Scientist: The target is a DUF1858 domain-containing protein from Aquificota.

Target sequence: MKGIELKTTIQQVLRKYPFTQRFFSSKSMYCNICSCKKHETIFQAAINYGHDPETFLKELKEFIKNNEKS

Starting binder: DFEEVARLLEEMIEIINATGPERERLRRRLREARRRRSRRSLVRLLRALSRQYRRHRSEFEADPRKERAFRSLFRRASEALIELLEAAAAAS

Backbone model:
Amino acid sequence: MKGIELKTTIQQVLRKYPFTQRFFSSKSMYCNICSCKKHETIFQAAINYGHDPETFLKELKEFIKNNEKS
Amino acid sequence: DFEEVARLLEEMIEIINATGPERERLRRRLREARRRRSRRSLVRLLRALSRQYRRHRSEFEADPRKERAFRSLFRRASEALIELLEAAAAAS
Repeated sequence: MKGIELKTTIQQVLRKYPFTQRFFSSKSMYCNICSCKKHETIFQAAINYGHDPETFLKELKEFIKNNEKS
Repeated sequence: DFEEVARLLEEMIEIINATGPERERLRRRLREARRRRSRRSLVRLLRALSRQYRRHRSEFEADPRKERAFRSLFRRASEALIELLEAAAAAS
């Protein structure tokens, strides 16, 4: 999960960790998955879906940690 | 730059669809954030503006110039705020 920051785009996250599709789906962020808002940063996407950006980033990183193969 | 973000948020407050009391409350929050130089308050204010935008989405969609202006300000404010937060983290 190195290189995942508030400025990282959803597209970049999905390219590096495709399984994060489930994380975004669980928060109903379908426009960010499909393509129409893939270019939003983690910060922007969090704001647009009513989340605190830093908390959202922490949750995403934890999801990646828990679902990443060693 | 803190003041750049504050200026962009000020513009957003003036173009959103809000009642007089709602808009004045947002103005007070911005004044307090400026006084305290509080980055977290700017983030919270951006969240509030986004929430207000979503509540009145149909009215924005009916006014393309206003919709474009809001989207532009949101993008610019979010980019500047990310930089401000990153600079603060690097300084600590």

Colleague: Every structure and outcome here is computed, not measured.

Scientist: Round one mutates the binder with Phe74Tyr, Ser78Phe and Ile82Phe. The original residues cover target Lys7, Phe43, Gln44, Ile47 and Asn48. Is this variant a stronger binder?

Colleague: No, it is predicted to be far weaker, with no reliable docking. All three side chains grow, so crowding is plausible, but none can be blamed individually.

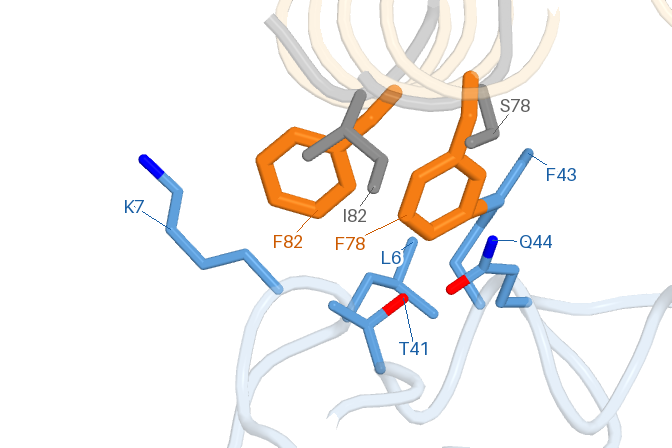
Ile82Phe and Ser78Phe near target Lys7, Phe43 and Gln44, with old side chains gray, new ones orange and target residues blue. Only one of the repeated predictions is pictured each time, with dashes for its possible hydrogen bonds; only those that persist from model to model count as bonds in the text.

Scientist: Binder Arg47, in helix 3, lies against target Ile47, hydrogen-bonds to Gly50's backbone and forms a salt bridge with Asp52. Would Arg47Asp outcompete the incumbent, still our starting design?

Colleague: No, it would plausibly lose badly. Aspartate only grazes target Ile47, and binder Leu46 loses that residue too. A short acid probably covers the nonpolar surface poorly and repels target Asp52.

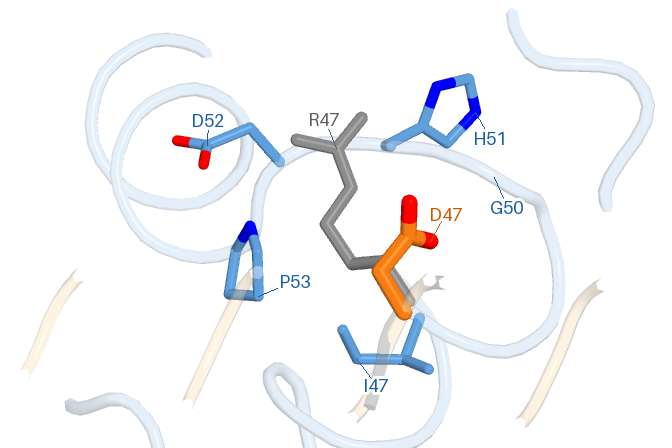
Arg47Asp beside target Ile47, Gly50 and Asp52.

Scientist: Does replacing that same arginine through Arg47Leu lose affinity?

Colleague: No, it gains predicted affinity and becomes the incumbent. Leucine rests on target Ile47 and Gly50. The salt bridge and several hydrogen bonds disappear, suggesting that nonpolar fit matters more here.

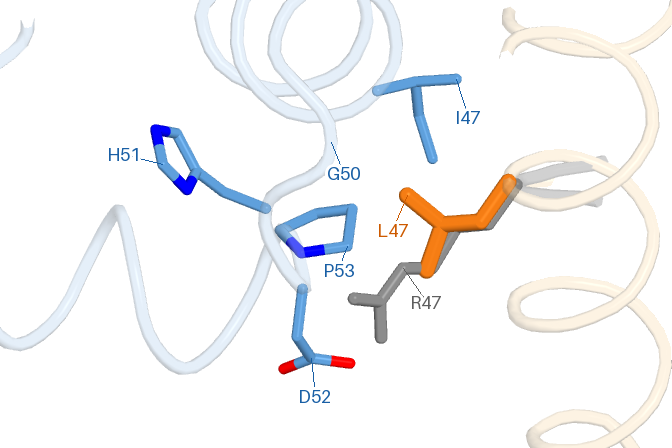
Arg47Leu beside target Ile47, Gly50 and Asp52.

Scientist: Next come Leu47Arg, Arg54His and Lys66Arg. Besides that leucine's contacts, binder Arg54 hydrogen-bonds to target Asn48's backbone, while Lys66 has no steady partner. What happens to the complex's strength?

Colleague: The model says it weakens. Arg47 reaches target Ile47, His51 and Asp52 and bonds to Gly50, while His54 touches Asn48 without the hydrogen bond. Either mutation could be costly.

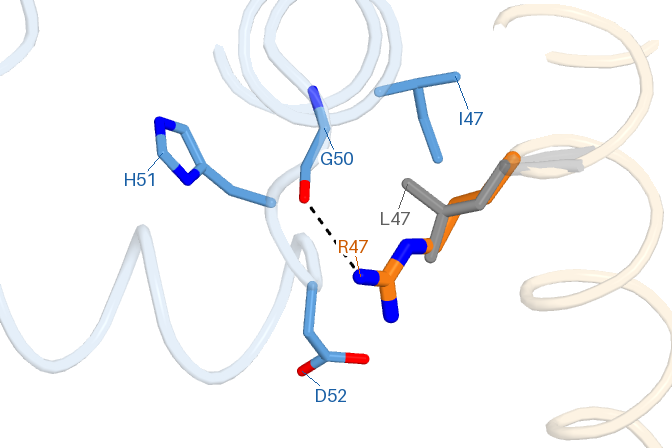
Leu47Arg beside target Ile47, Gly50, His51 and Asp52.

Scientist: Suppose I combine Leu47Arg with Arg25Glu and Leu26Phe, two helix 2 positions without lasting target contact. What happens to binding?

Colleague: Predicted binding decreases, although Arg47 recovers its salt bridge to target Asp52. Losing leucine is the likeliest cause, given round three.

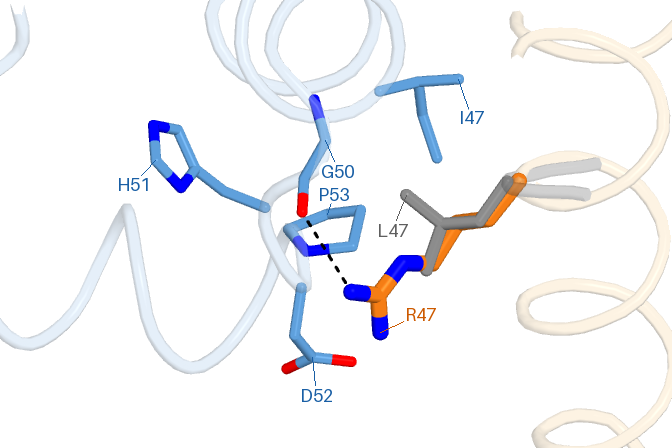
Leu47Arg beside target Ile47, Gly50, Asp52 and Pro53.

Scientist: Is Leu26Phe alone, away from the interface, a stronger binder than the incumbent?

Colleague: No, it is predicted to be about equivalent. Phenylalanine stays clear of the target too, so it probably didn't cause the previous drop. We keep leucine.

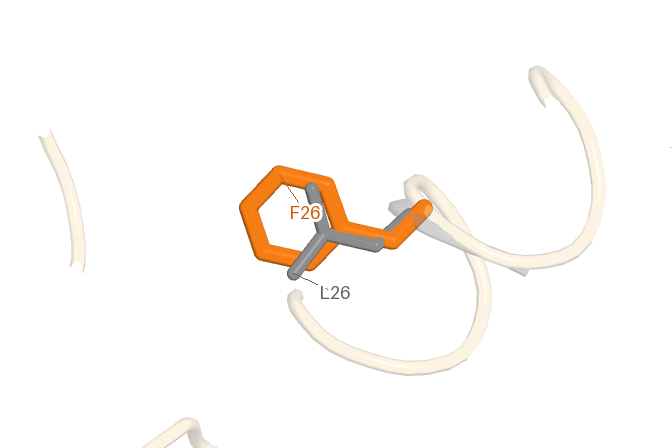
Leu26Phe, with no target residue close enough to draw.

Scientist: Would Arg54His alone, changing the helix 3 residue that bonds to target Asn48, outcompete the incumbent?

Colleague: No, it would plausibly lose. Histidine keeps the backbone bond this time, so the contacts don't explain the decline. Arginine's reach or charge may help.

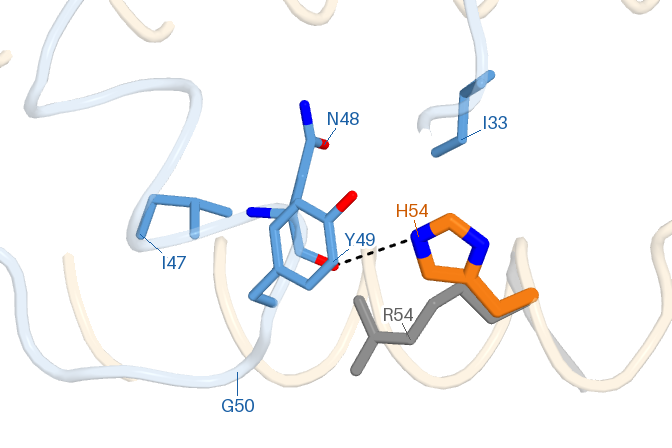
Arg54His near target Ile47, Asn48 and Tyr49.

Scientist: Take Leu47Asn, Arg54Asn and Leu85Ile. The first two sit at target Ile47, Gly50 and Asn48, and binder Leu85 brushes target Leu6 and Phe43. Is affinity lost?

Colleague: Yes, predicted affinity falls sharply. Ile85 settles against target Leu6, Phe43 and Glu54, but Asn47 loses Gly50 and Asn54 hardly reaches Asn48. The asparagines are the likelier culprits, though neither is tested alone.

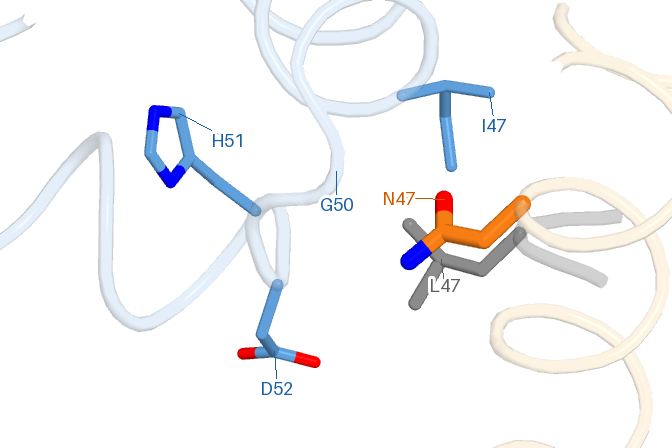
Leu47Asn beside target Ile47 and Gly50.

Scientist: What does Leu47Lys, replacing the contact with target Ile47 and Gly50, do to the complex?

Colleague: It weakens it in the prediction. Lysine keeps target Ile47, loses Gly50 and forms no salt bridge with Asp52. Again, a compact hydrophobic group seems to suit this patch better than a charge.

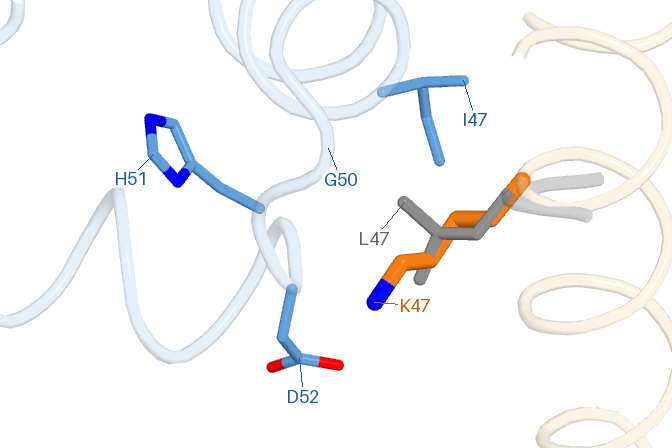
Leu47Lys beside target Ile47, Gly50 and Asp52.

Scientist: I'm considering Ile82Leu in helix 4, where isoleucine nestles against target Leu6, Lys7 and Phe43. What happens to binding?

Colleague: It is expected to decrease. Leucine touches the same residues, but its neighbors shift: binder Leu46 loses target Phe43 while Leu85 gains it. Isoleucine's branching may fit better.

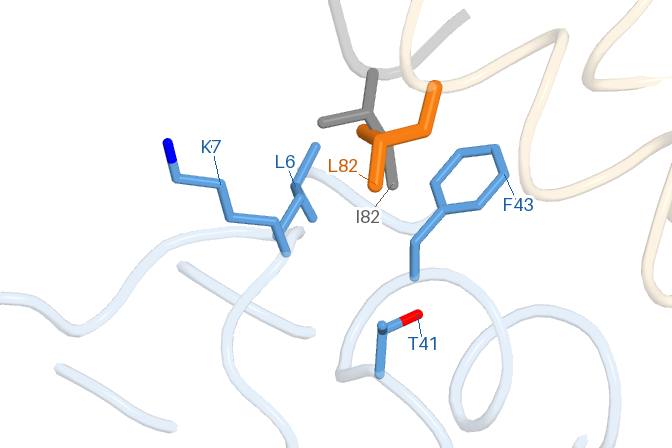
Ile82Leu beside target Leu6, Lys7 and Phe43.

Scientist: Binder Ser78, also in helix 4, sits against target Phe43 and Gln44. Is Ser78Asn a stronger binder?

Colleague: No, far weaker by prediction, and the model cannot place it confidently. Room here may be tight, which would also fit the round containing Ser78Phe.

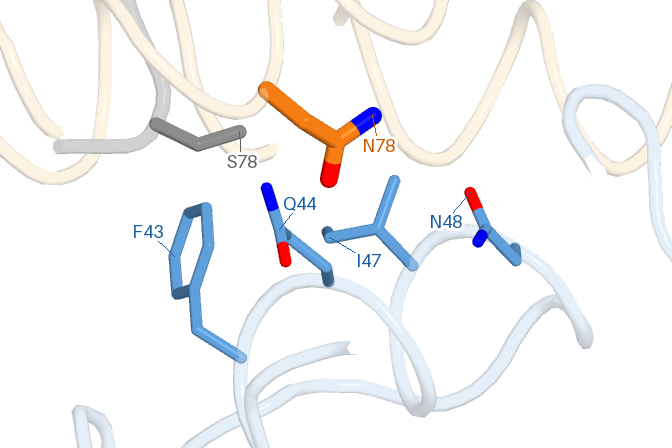
Ser78Asn near target Phe43 and Gln44.

Scientist: Would Arg54Lys, at the hydrogen bond to target Asn48, outcompete the incumbent?

Colleague: No, it would plausibly lose. Lysine retains both bond and charge, so neither seems sufficient. Perhaps arginine's broad guanidinium group engages the target backbone better.

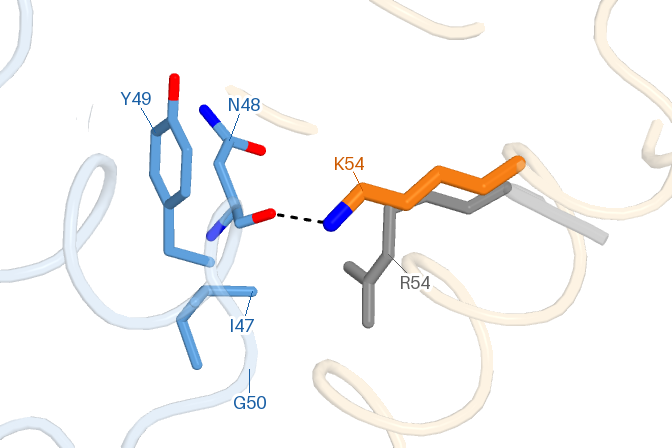
Arg54Lys near target Ile47, Asn48 and Gly50.

Scientist: Now Ser41Gly, Arg75Asp and Ala87Glu. Only binder Arg75 meets the target, skimming Gln44. Does this variant lose affinity?

Colleague: No, predicted affinity is roughly preserved. Asp75 hydrogen-bonds to target Gln44, and binder Arg71 pairs with target Glu40. Such polar contacts may merely replace interactions with water. The incumbent stays.

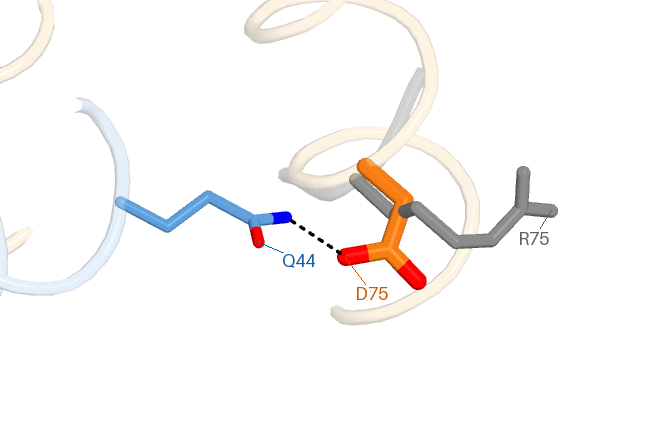
Arg75Asp beside target Gln44.

Scientist: In helix 3, binder Val43 touches target Pro53, Leu46 covers target Phe43 and Ile47, and Arg54 bonds to Asn48. What do Val43Leu, Leu46Glu and Arg54Ser do to the complex?

Colleague: They are predicted to weaken it greatly, leaving no trustworthy arrangement. Pressing glutamate against nonpolar residues is probably costly, but the other mutations may contribute.

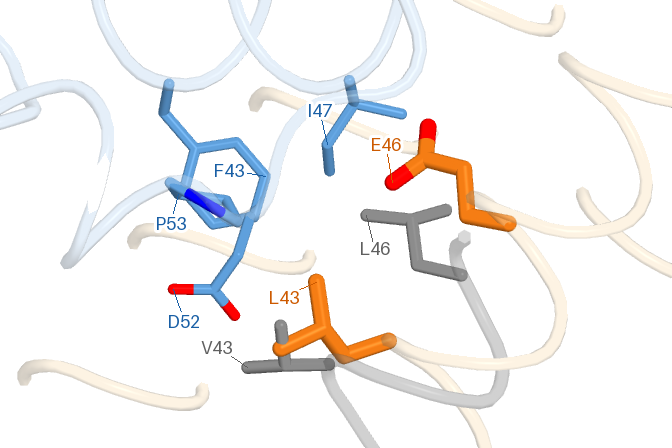
Val43Leu and Leu46Glu near target Phe43, Ile47 and Pro53.

Scientist: Suppose I introduce Asp1Met, Arg39Ile and Ala80Ile, at the binder's N-terminus and in helices 3 and 4. None holds a steady target contact. What happens to binding?

Colleague: Predicted binding increases, and this becomes the incumbent. The new residues make no steady contact either, but binder Leu85 now lies against target Leu6 and Phe43, and Arg54 adds a bond to target Ile47's backbone. The helices may settle differently, though no single mutation can be credited.

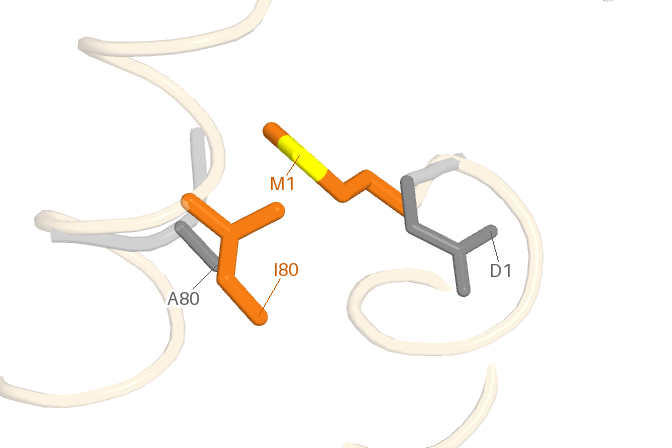
Asp1Met and Ala80Ile, with no target residue close enough to draw.

Scientist: Binder Glu86 sits near the like-charged target Glu5. Is Glu86Asp a stronger binder?

Colleague: No, the prediction is about equivalent. Aspartate remains near target Glu5, so any repulsion presumably persists. Glutamate stays.

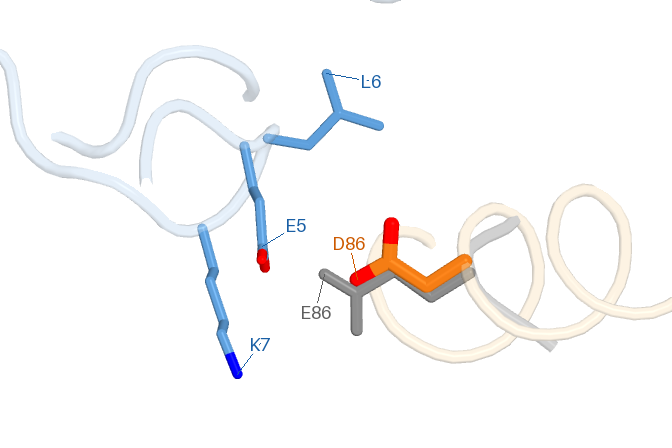
Glu86Asp near target Glu5, Leu6 and Lys7.

Scientist: Which design is best overall?

Colleague: The one carrying Asp1Met, Arg39Ile, Arg47Leu and Ala80Ile. It is predicted to bind far better than the start, with a confidently modelled interface.

Final binder: MFEEVARLLEEMIEIINATGPERERLRRRLREARRRRSIRSLVRLLLALSRQYRRHRSEFEADPRKERAFRSLFRRASEILIELLEAAAAAS

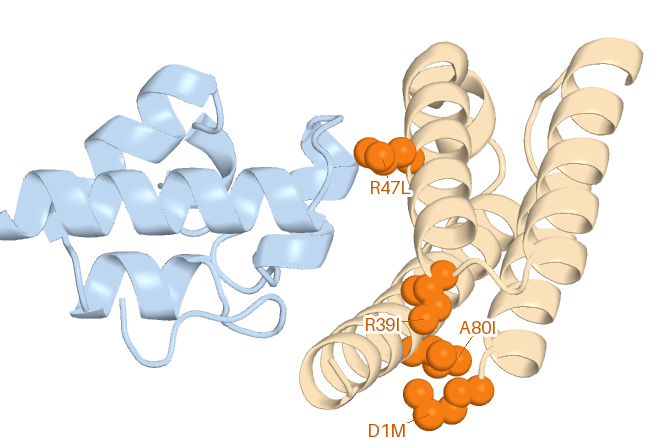
The final complex, with the target pale blue, the binder pale orange and side chains differing from the start as orange spheres.

Scientist: So what does this target want from a binder?

Colleague: The predictions favor hydrophobic cover from helices 3 and 4, centered on target Phe43 and Ile47. Binder Leu46 spans both, Leu47 and Phe74 cover target Ile47, and Leu81, Ile82 and Leu85 gather around target Phe43. Binder Val43 meets target Pro53, and Arg40 pairs with target Glu54.

On the binder, they favor leucine at 47, isoleucine at 82, a small serine at 78, and arginine at 54 to bond with the target backbone. They argue against charge at 47 and probably 46, added bulk at 78, and even conservative swaps at 54 and 82. Extra polar contacts don't guarantee a predicted gain, while positions outside the interface can still matter.